# Fitting a minibinder to a Paramecium t-SNARE helix

A long, exposed helix poses an awkward chemical problem. Its leucines and isoleucines offer a narrow greasy stripe, bordered by polar and charged side chains that are comfortable in water. A binder must cover the stripe while accommodating its edges. Our target, a t-SNARE coiled-coil homology domain-containing protein from Paramecium, presents such a surface.

Target sequence: MIHSHFMNKSNLTYKALYEEQVQTIQNQDQELINKSEQILFLKNKLSELESKLVDTQGILLNLSNRLCTQISTEMNEIITDQTVRERKSKSFFSFQKPTKNNRQFIKYLKKQNK

The starting minibinder has 72 residues: GVEDMSPEEQIEYYRRQIREADRAIDGLIERIRDSIRFATRLAKVSSNAPEIREIIAERETLLAQAEAMAAS

Structure prediction before any mutation:
């Protein structure tokens, strides 16, 4: 009887289990590498896209502030011109200096709109 | 090191690392969704400026890619 040709069923089962564990570890290592690359890709892409949105938001806010400032400036120029014109039509009888208050108010409005 | 671990210990170590990676991907997906919601609100205020609509489209594409990664 040739006993040397028989392998122990317990040894074959143990070897098969070990080889399955090694394959599982190799698969897990590859999966982790792949997920790490995906995380890096998503982080980089998200950062790029968020930077574009911040830039656009800043541009829109700046344009809105400039328009508000321009409207305030034009309104105060109209008020100032009317004050000067009213002073000119009265210049035959009296003199009044333009006041600083209009300029301070305009400056205040410009600060408010930035 | 990892080489010093038994096979069972290595399997559990990698399972923990993979769970952490999955949580990181889920977190990035939620950040992309938040970014889309914010950009959508900004588009309404800016009368759907083309630059903002393009940013929304790019982020929707990235979201689809991220969701595919999470499902794999």
């Amino acid at each position: 009887m040739i006993h040397s040709h028989f392998m122990n069923k317990s040894n074959l089962t143990y070897k098969a289990l070990y080889e399955e564990q090694v394959q599982t570890i190799q698969n897990q290592d590859q999966e982790l590498i792949n997920k790490s690359e995906q995380i890096l890709f998503l982080k980089n892409k998200l950062s790029e896209l968020e930077s574009k949105l911040v830039d656009t938001q800043g541009i829109l806010l700046n344009l809105s502030n400039r328009l508000c400032t321009q409207i305030s400036t034009e309104m105060n120029e109209i008020i100032t011109d009317q004050t000067v014109r009213e002073r000119k039509s009265k210049s035959f009888f009296s003199f009044q200096k333009p006041t600083k208050n209009n300029r301070q108010f305009i400056k205040y409005l410009k600060k408010q709109n930035k | 090191g990892v080489e010093d671990m038994s096979p069972e210990e290595q399997i559990e170590y990698y399972r923990r690392q993979i769970r952490e990676a999955d949580r990181a991907i889920d977190g990035l997906i939620e950040r992309i969704r938040d970014s889309i919601r914010f950009a959508t609100r900004l588009a309404k205020v800016s009368s759907n400026a083309p630059e903002i609509r393009e940013i929304i489209a790019e982020r929707e594409t990235l979201l689809a890619q991220a969701e595919a990664m999470a499902a794999s």

Every structure and effect here is computed, with outcomes drawn from comparing modelled interfaces rather than from measurement. Each round alters the current lead, initially the starting design, and substitutions carry forward only when they produce a new lead. Substituted positions always belong to the binder, which engages the target with two helices.

## Round 1: P7→R and I25→H

Q: Would the binder bind better or worse after P7→R and I25→H, both in helix 1?

A: Far worse, by prediction. The binder docks differently. P7 lay against target Y18 and Q21, whereas arginine reaches target I25 and Q28 and pairs with D29. Binder I25 covered target K35 and I39, but histidine meets L46. A polar ring may suit that greasy stretch poorly, though either substitution could be responsible.

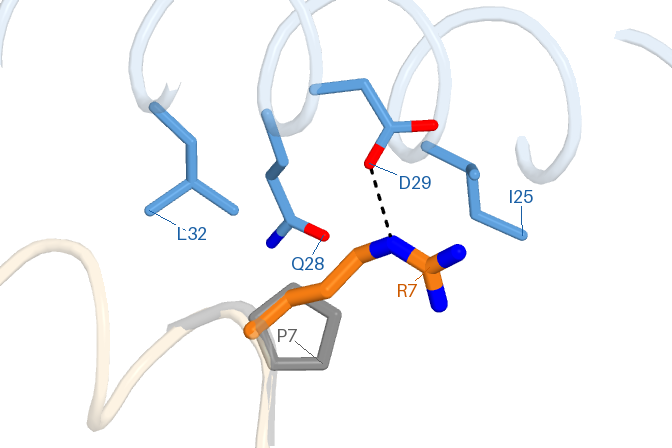
P7→R near target I25, Q28, D29 and L32, with the old side chain gray, the new one orange and target residues blue. Throughout, dashed lines are the polar contacts of just the one model drawn; the discussion ignores those that don't recur across predictions.

## Round 2: E8→S

Q: What is the binding consequence of E8→S, early in helix 1?

A: Predicted binding is essentially unaltered. Glutamate only grazed target Q21, and serine hydrogen-bonds to it. An exposed bond may gain little because water offers an alternative partner.

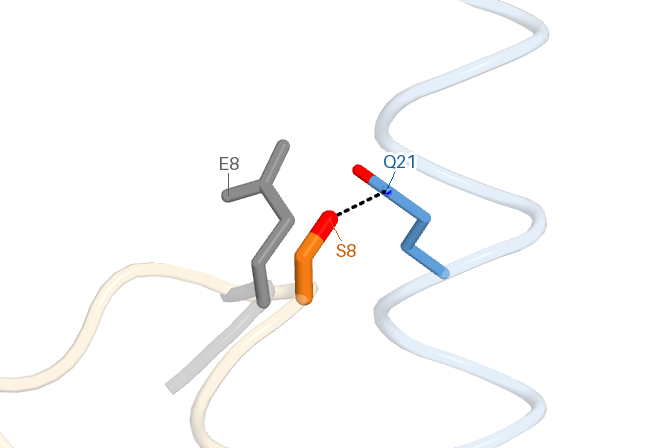
E8→S beside target Q21.

## Round 3: Y14→F

Q: Would you expect Y14→F, in helix 1, to destabilise the complex?

A: Yes, the modelled complex is less stable. Tyrosine rested against target I25, Q28, D29 and L32. Phenylalanine, in a new binding arrangement, meets L32, K35 and I39. The hydroxyl probably helps seat the ring beside the polar Q28 and D29.

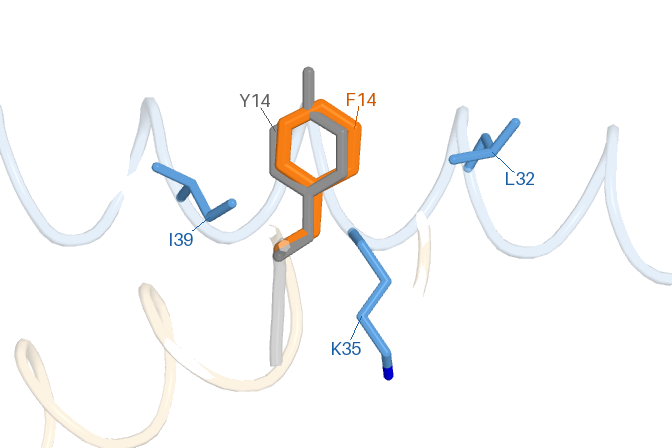
Y14→F with target L32, K35 and I39.

## Round 4: R15→L

Q: Would the binder hold its target more or less tightly after R15→L in helix 1?

A: Less tightly, the prediction says. Arginine only brushed target Q28, while leucine lies against K35 with the binder repositioned. Extra grease at this edge may encourage a competing fit.

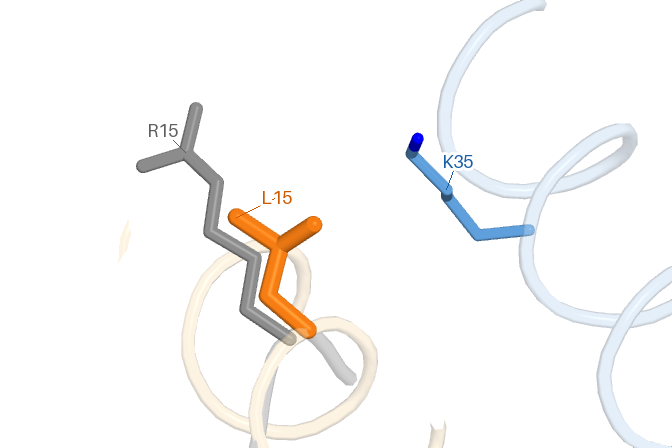
R15→L with target K35.

## Round 5: D22→G and F38→P

Q: How do D22→G and F38→P, both in helix 1, affect binding?

A: Predicted binding is greatly reduced. Glycine gives up D22's salt bridge to target K35. Proline loses F38's contact with target L53 and just skims Q112. New contacts elsewhere, including with target Y108 and L60, do not compensate. Both replacements tend to disrupt helices, so either could contribute.

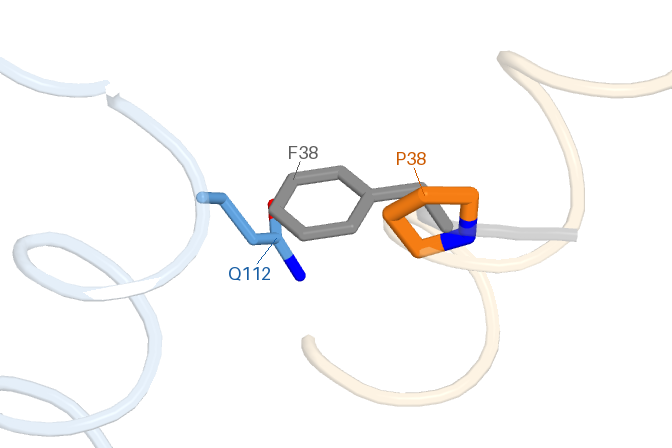
F38→P near target Q112.

## Round 6: E8→W and D22→G

Q: Are E8→W and D22→G, in helix 1, likely to destabilise the complex?

A: Yes, severely, by prediction. No reliable bound arrangement emerges. Tryptophan adds bulk near target Q21, and glycine removes the charge that paired with target K35. D22→G is common to this round and the previous one, which casts suspicion on it without isolating it.

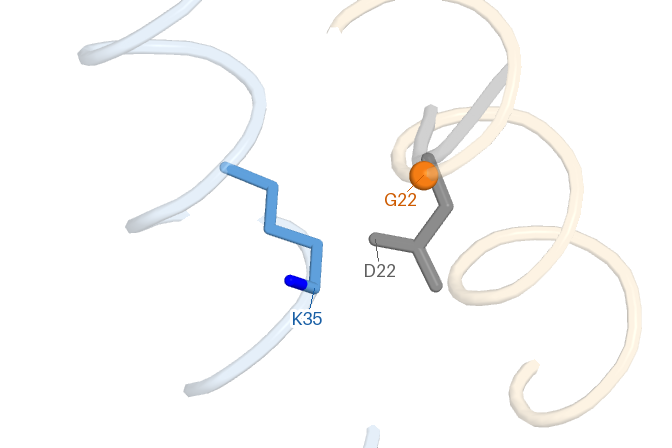
D22→G beside target K35, with the variant laid onto the earlier design's pose.

## Round 7: Q10→E and I18→A

Q: Would binding be better or worse with Q10→E and I18→A in helix 1?

A: Far worse, the model suggests, and the binder has no dependable placement. Q10 touched target I25, and I18 sat among target Q28, E31, L32 and K35. Charge beside a hydrophobic residue could be costly, as could the space left by alanine.

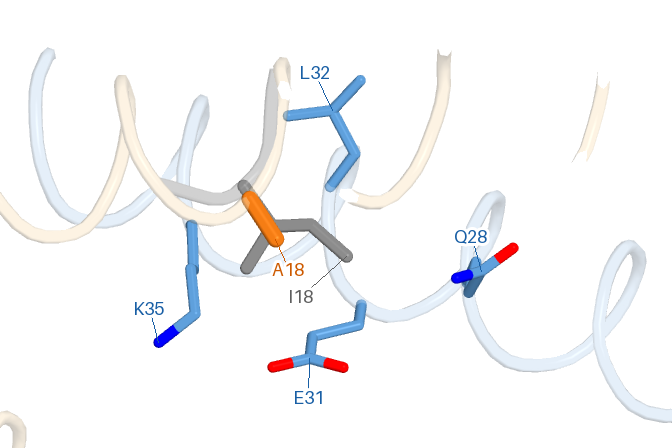
I18→A with target Q28, E31, L32 and K35, shown on the earlier design's pose.

## Round 8: Q10→F and M69→Q

Q: What follows for binding from Q10→F in helix 1 and M69→Q in helix 2?

A: Little change is predicted. Phenylalanine keeps the contact with target I25. Glutamine retains target Q38 but loses methionine's contacts with F41 and L42. Meanwhile, binder Y14 gains a hydrogen bond to target D29. Gains and losses may cancel.

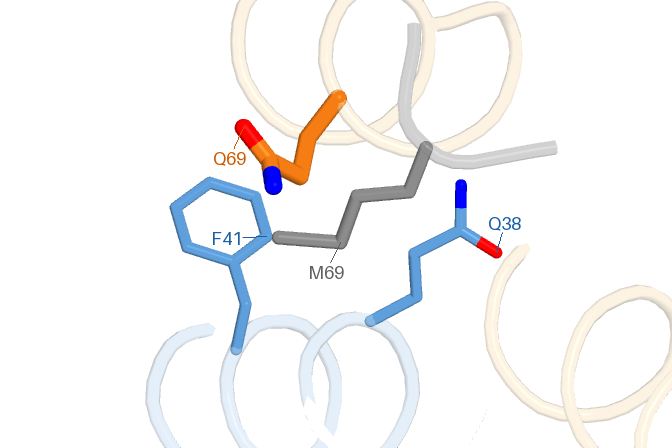
M69→Q with target Q38 and F41.

## Round 9: E58→Y and M69→N

Q: Would you expect E58→Y and M69→N, in helix 2, to destabilise the complex?

A: Yes, a large loss of stability is predicted, and the binder's position becomes uncertain. E58 touched target L49 and formed a salt bridge with K52, which tyrosine cannot do. Asparagine is short and polar for methionine's place by target F41 and L42. Their separate costs are unknown.

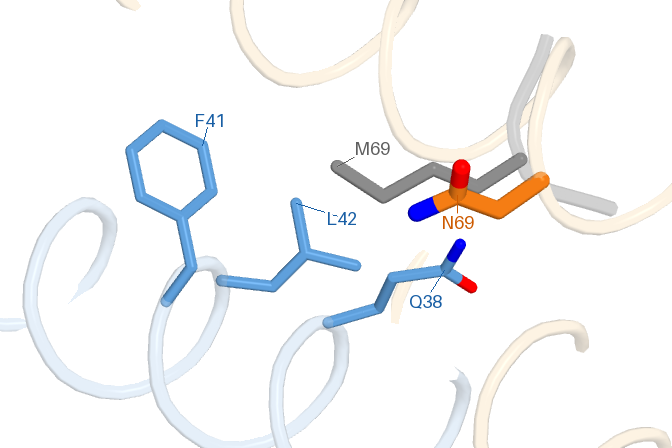
M69→N with target Q38, F41 and L42, shown on the earlier design's pose.

## Round 10: E8→D and A66→G

Q: Would the binder fare better or worse after E8→D in helix 1 and A66→G in helix 2?

A: Predicted binding is better, and this design becomes the current lead. Aspartate hydrogen-bonds to target Q21. Glycine largely gives up alanine's contact with target L42, while binder L62 gains target F41. Removing a methyl might let helix 2 settle differently. Serine made a Q21 bond without benefit, so that bond is a doubtful explanation, and neither substitution can claim the credit alone.

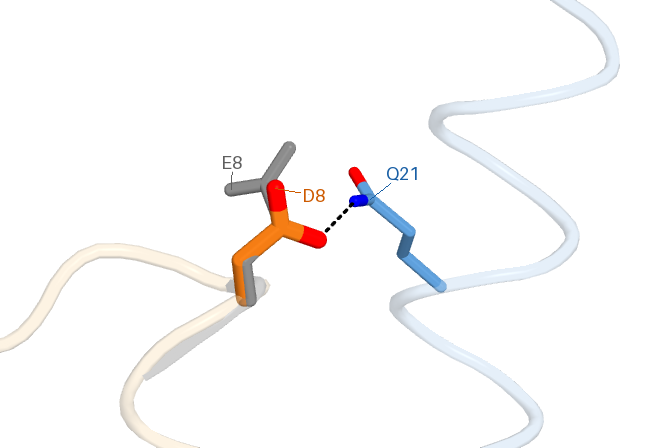
E8→D beside target Q21.

## Round 11: R15→T

Q: What does R15→T, in helix 1, mean for binding?

A: It is predicted to stay about the same. Threonine turns a glancing contact with target Q28 into a hydrogen bond. Elsewhere, hydrophobic contacts appear while polar links to target Y108, K111 and Q112 vanish. Considering the leucine result, this position seems more comfortable with polar side chains.

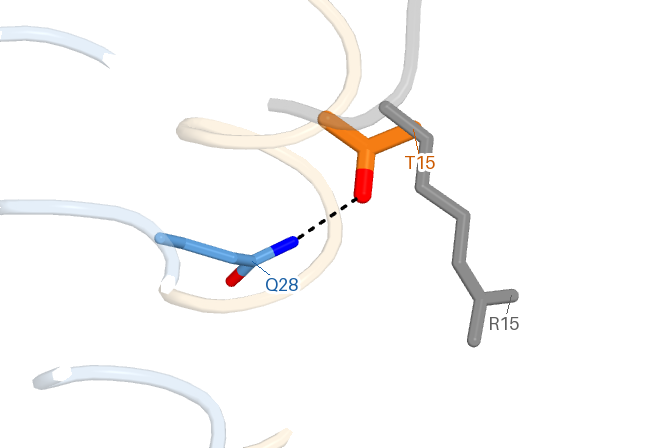
R15→T beside target Q28.

## Round 12: R59→L

Q: Is R59→L, in helix 2, expected to destabilise the complex?

A: No, the modelled complex is stabilised, and R59→L joins the current lead. Arginine touched target L49 and hydrogen-bonded to its backbone and to Y108. Leucine keeps only the nonpolar L49 contact. Binder A39 replaces F38 against target L53, and binder E51 reaches target T56. Leucine plausibly avoids the cost of partly burying a charge.

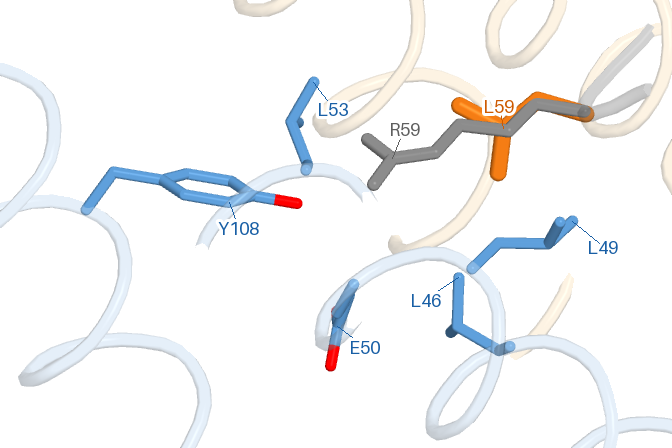
R59→L among target L46, L49, E50, L53 and Y108.

## Round 13: I18→T

Q: Would binding be better or worse after I18→T in helix 1?

A: Neither, as predicted binding is similar. Threonine keeps target K35 but loses Q28, E31 and L32, while binder F38 and L42 pick up target L53. Isoleucine's full reach appears dispensable here, which cautions against blaming round 7 on alanine alone.

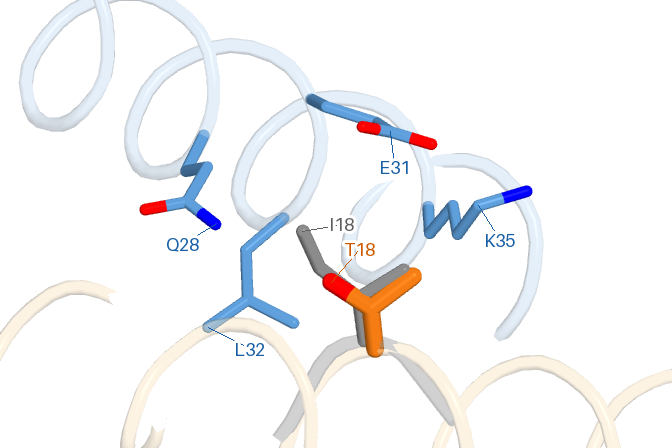
I18→T with target Q28, E31, L32 and K35.

## Round 14: D8→L

Q: How does binding respond to D8→L in helix 1?

A: The prediction is essentially unchanged. Leucine loses the hydrogen bond to target Q21 and makes only faint contact, while binder F38 and L42 again reach target L53. The Q21 bond looks optional.

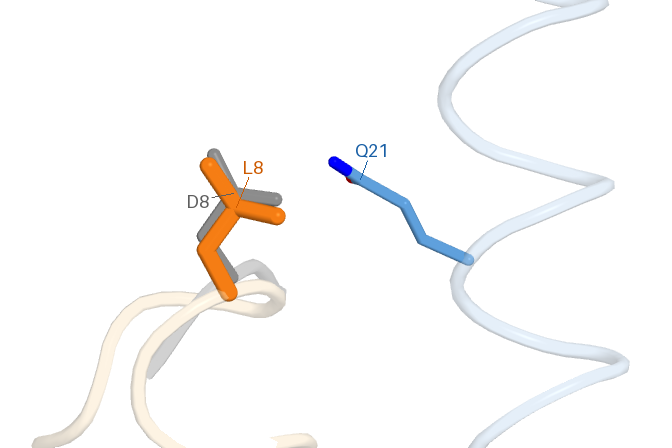
D8→L beside target Q21.

## Round 15: L28→Y and L62→F

Q: Would L28→Y in helix 1 and L62→F in helix 2 destabilise the complex?

A: Yes, the predicted loss is large. L28 lay against target I39, L42 and K43, and L62 against F41, L42, K45 and L46. The binder relocates, putting tyrosine by target L46, L49 and L53, with a hydrogen bond to the L49 backbone, and phenylalanine by K52, L53 and T56. One or both rings may be too bulky for the original fit.

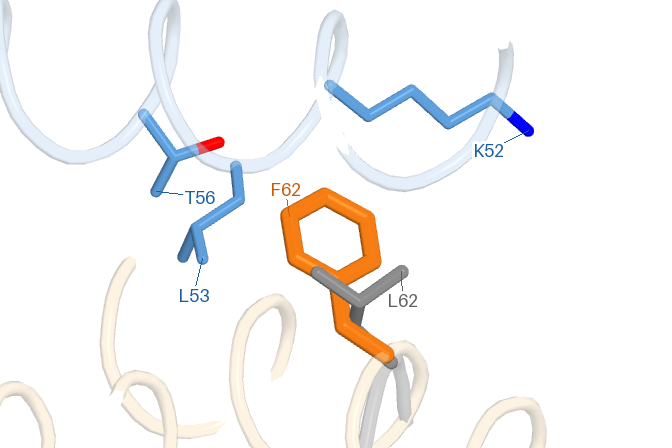
L62→F with target K52, L53 and T56.

## Round 16: Q17→R

Q: Would the binder bind more strongly or more weakly with Q17→R in helix 1?

A: Neither, by prediction. Both side chains rest against target L32, probably using their carbon stems while their polar tips stay in water.

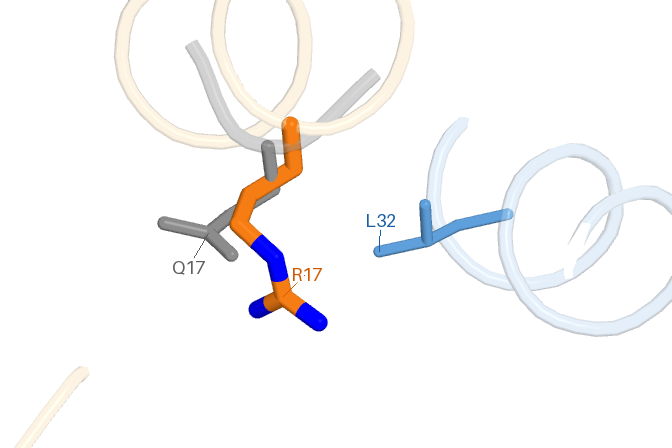
Q17→R beside target L32.

## Round 17: I11→M and L62→I

Q: What is the binding consequence of I11→M in helix 1 and L62→I in helix 2?

A: Reduced binding is predicted. The binder slides along the target. Position 11 leaves target Q21, T24, I25 and a backbone-mediated hydrogen bond with Q28 for E31, L32 and K35. Position 62 leaves the patch around target L42 for L49 and K52. Both remain hydrophobic, so shape probably matters at one or both positions.

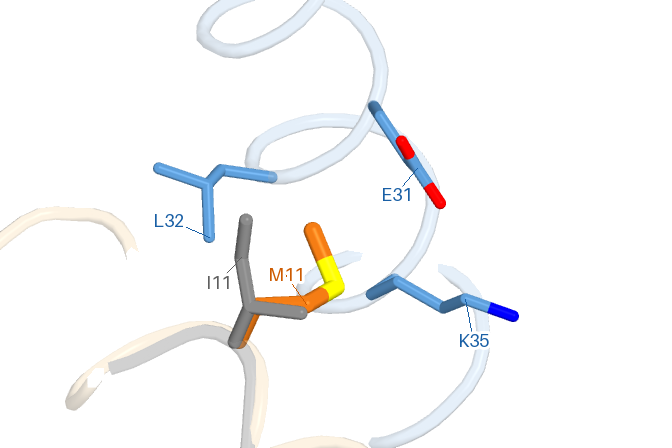
I11→M with target E31, L32 and K35.

## Round 18: S35→F and E51→A

Q: Should S35→F in helix 1 and E51→A in helix 2 destabilise the complex?

A: No, predicted stability stays about the same. Phenylalanine trades serine's hydrogen bond to target Y108 for broad contact with L46, L49, E50, L53 and Y108. Alanine nearly loses target T56, and binder I52 releases it too. These losses may offset the added coverage.

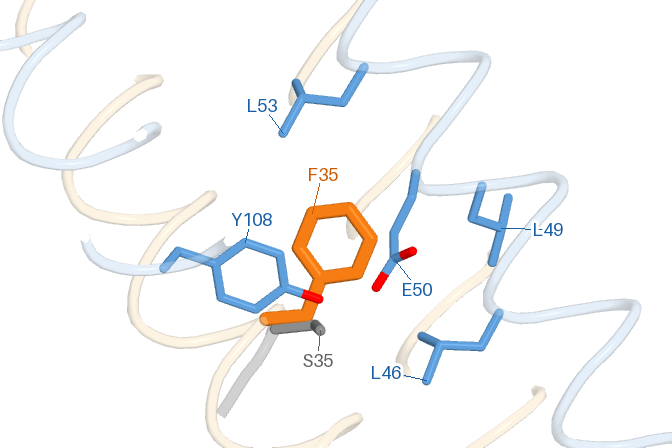
S35→F among target L46, L49, E50, L53 and Y108.

## Round 19: Q17→M and L59→I

Q: Would binding be better or worse with Q17→M in helix 1 and L59→I in helix 2?

A: Far worse, according to the prediction. The binder sits elsewhere, moving position 17 from target L32 to I39 and position 59 from L49 to T56. Isoleucine's branch near the backbone may fit badly, or methionine may favor another greasy patch. The contacts cannot distinguish these possibilities.

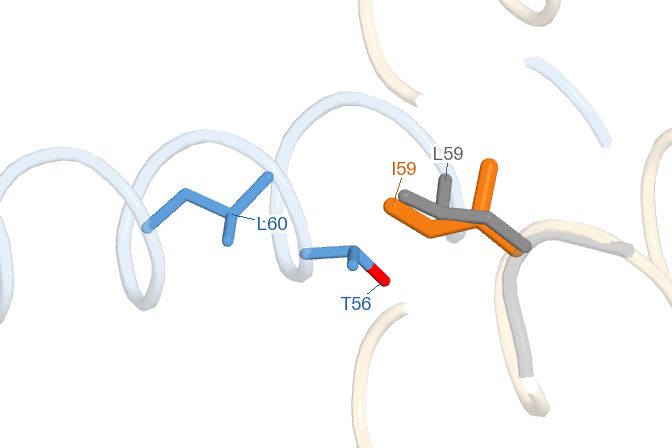
L59→I with target T56 and L60.

## What this target wants

The best design overall comes from round 12 and carries E8→D, A66→G and R59→L. It is predicted to bind far better than the start, with a confidently modelled interface.

Final sequence: GVEDMSPDEQIEYYRRQIREADRAIDGLIERIRDSIRFATRLAKVSSNAPEIREIIAELETLLAQGEAMAAS

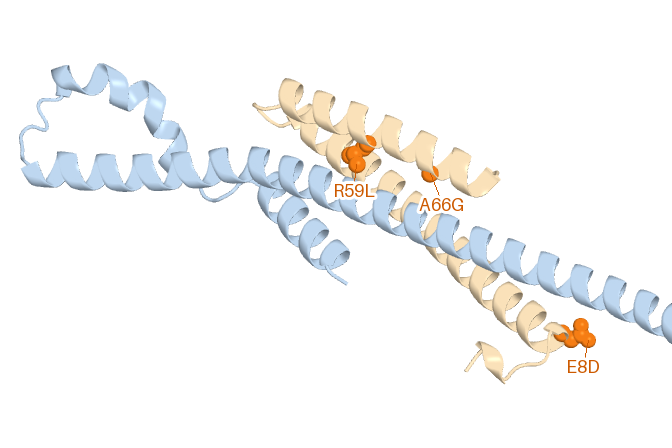
The final complex, with the target pale blue, the binder pale orange and side chains that differ from the start as orange spheres.

The predictions favor continuous aliphatic coverage of the target's stripe. Binder I11 covers target I25, binder I25 and L28 cover target I39, and binder L62 sits by target F41, L42 and L46. The clearest single gain comes from leucine in place of arginine at binder position 59, against target L49. Glycine at 66 is favored in combination with aspartate at 8.

At the edges, the predictions favor tyrosine at binder position 14 and a polar residue at 15. Acidic D22 and E58, paired with target K35 and K52, are worth keeping, although neither was changed alone. Positions 8, 17 and 18 allow some variety, and extra hydrogen bonds to target Q21 or Q28 bring no evident gain by themselves.

The predictions argue against phenylalanine at binder position 14 and leucine at 15. On the less certain evidence of paired substitutions, they also discourage helix breakers at 22 and 38, aromatic rings at 25, 28 and 62, and reshaped hydrophobic side chains at 11, 59 and 62. Many of these variants still find contacts, but in a different place along the target helix and with weaker predicted binding.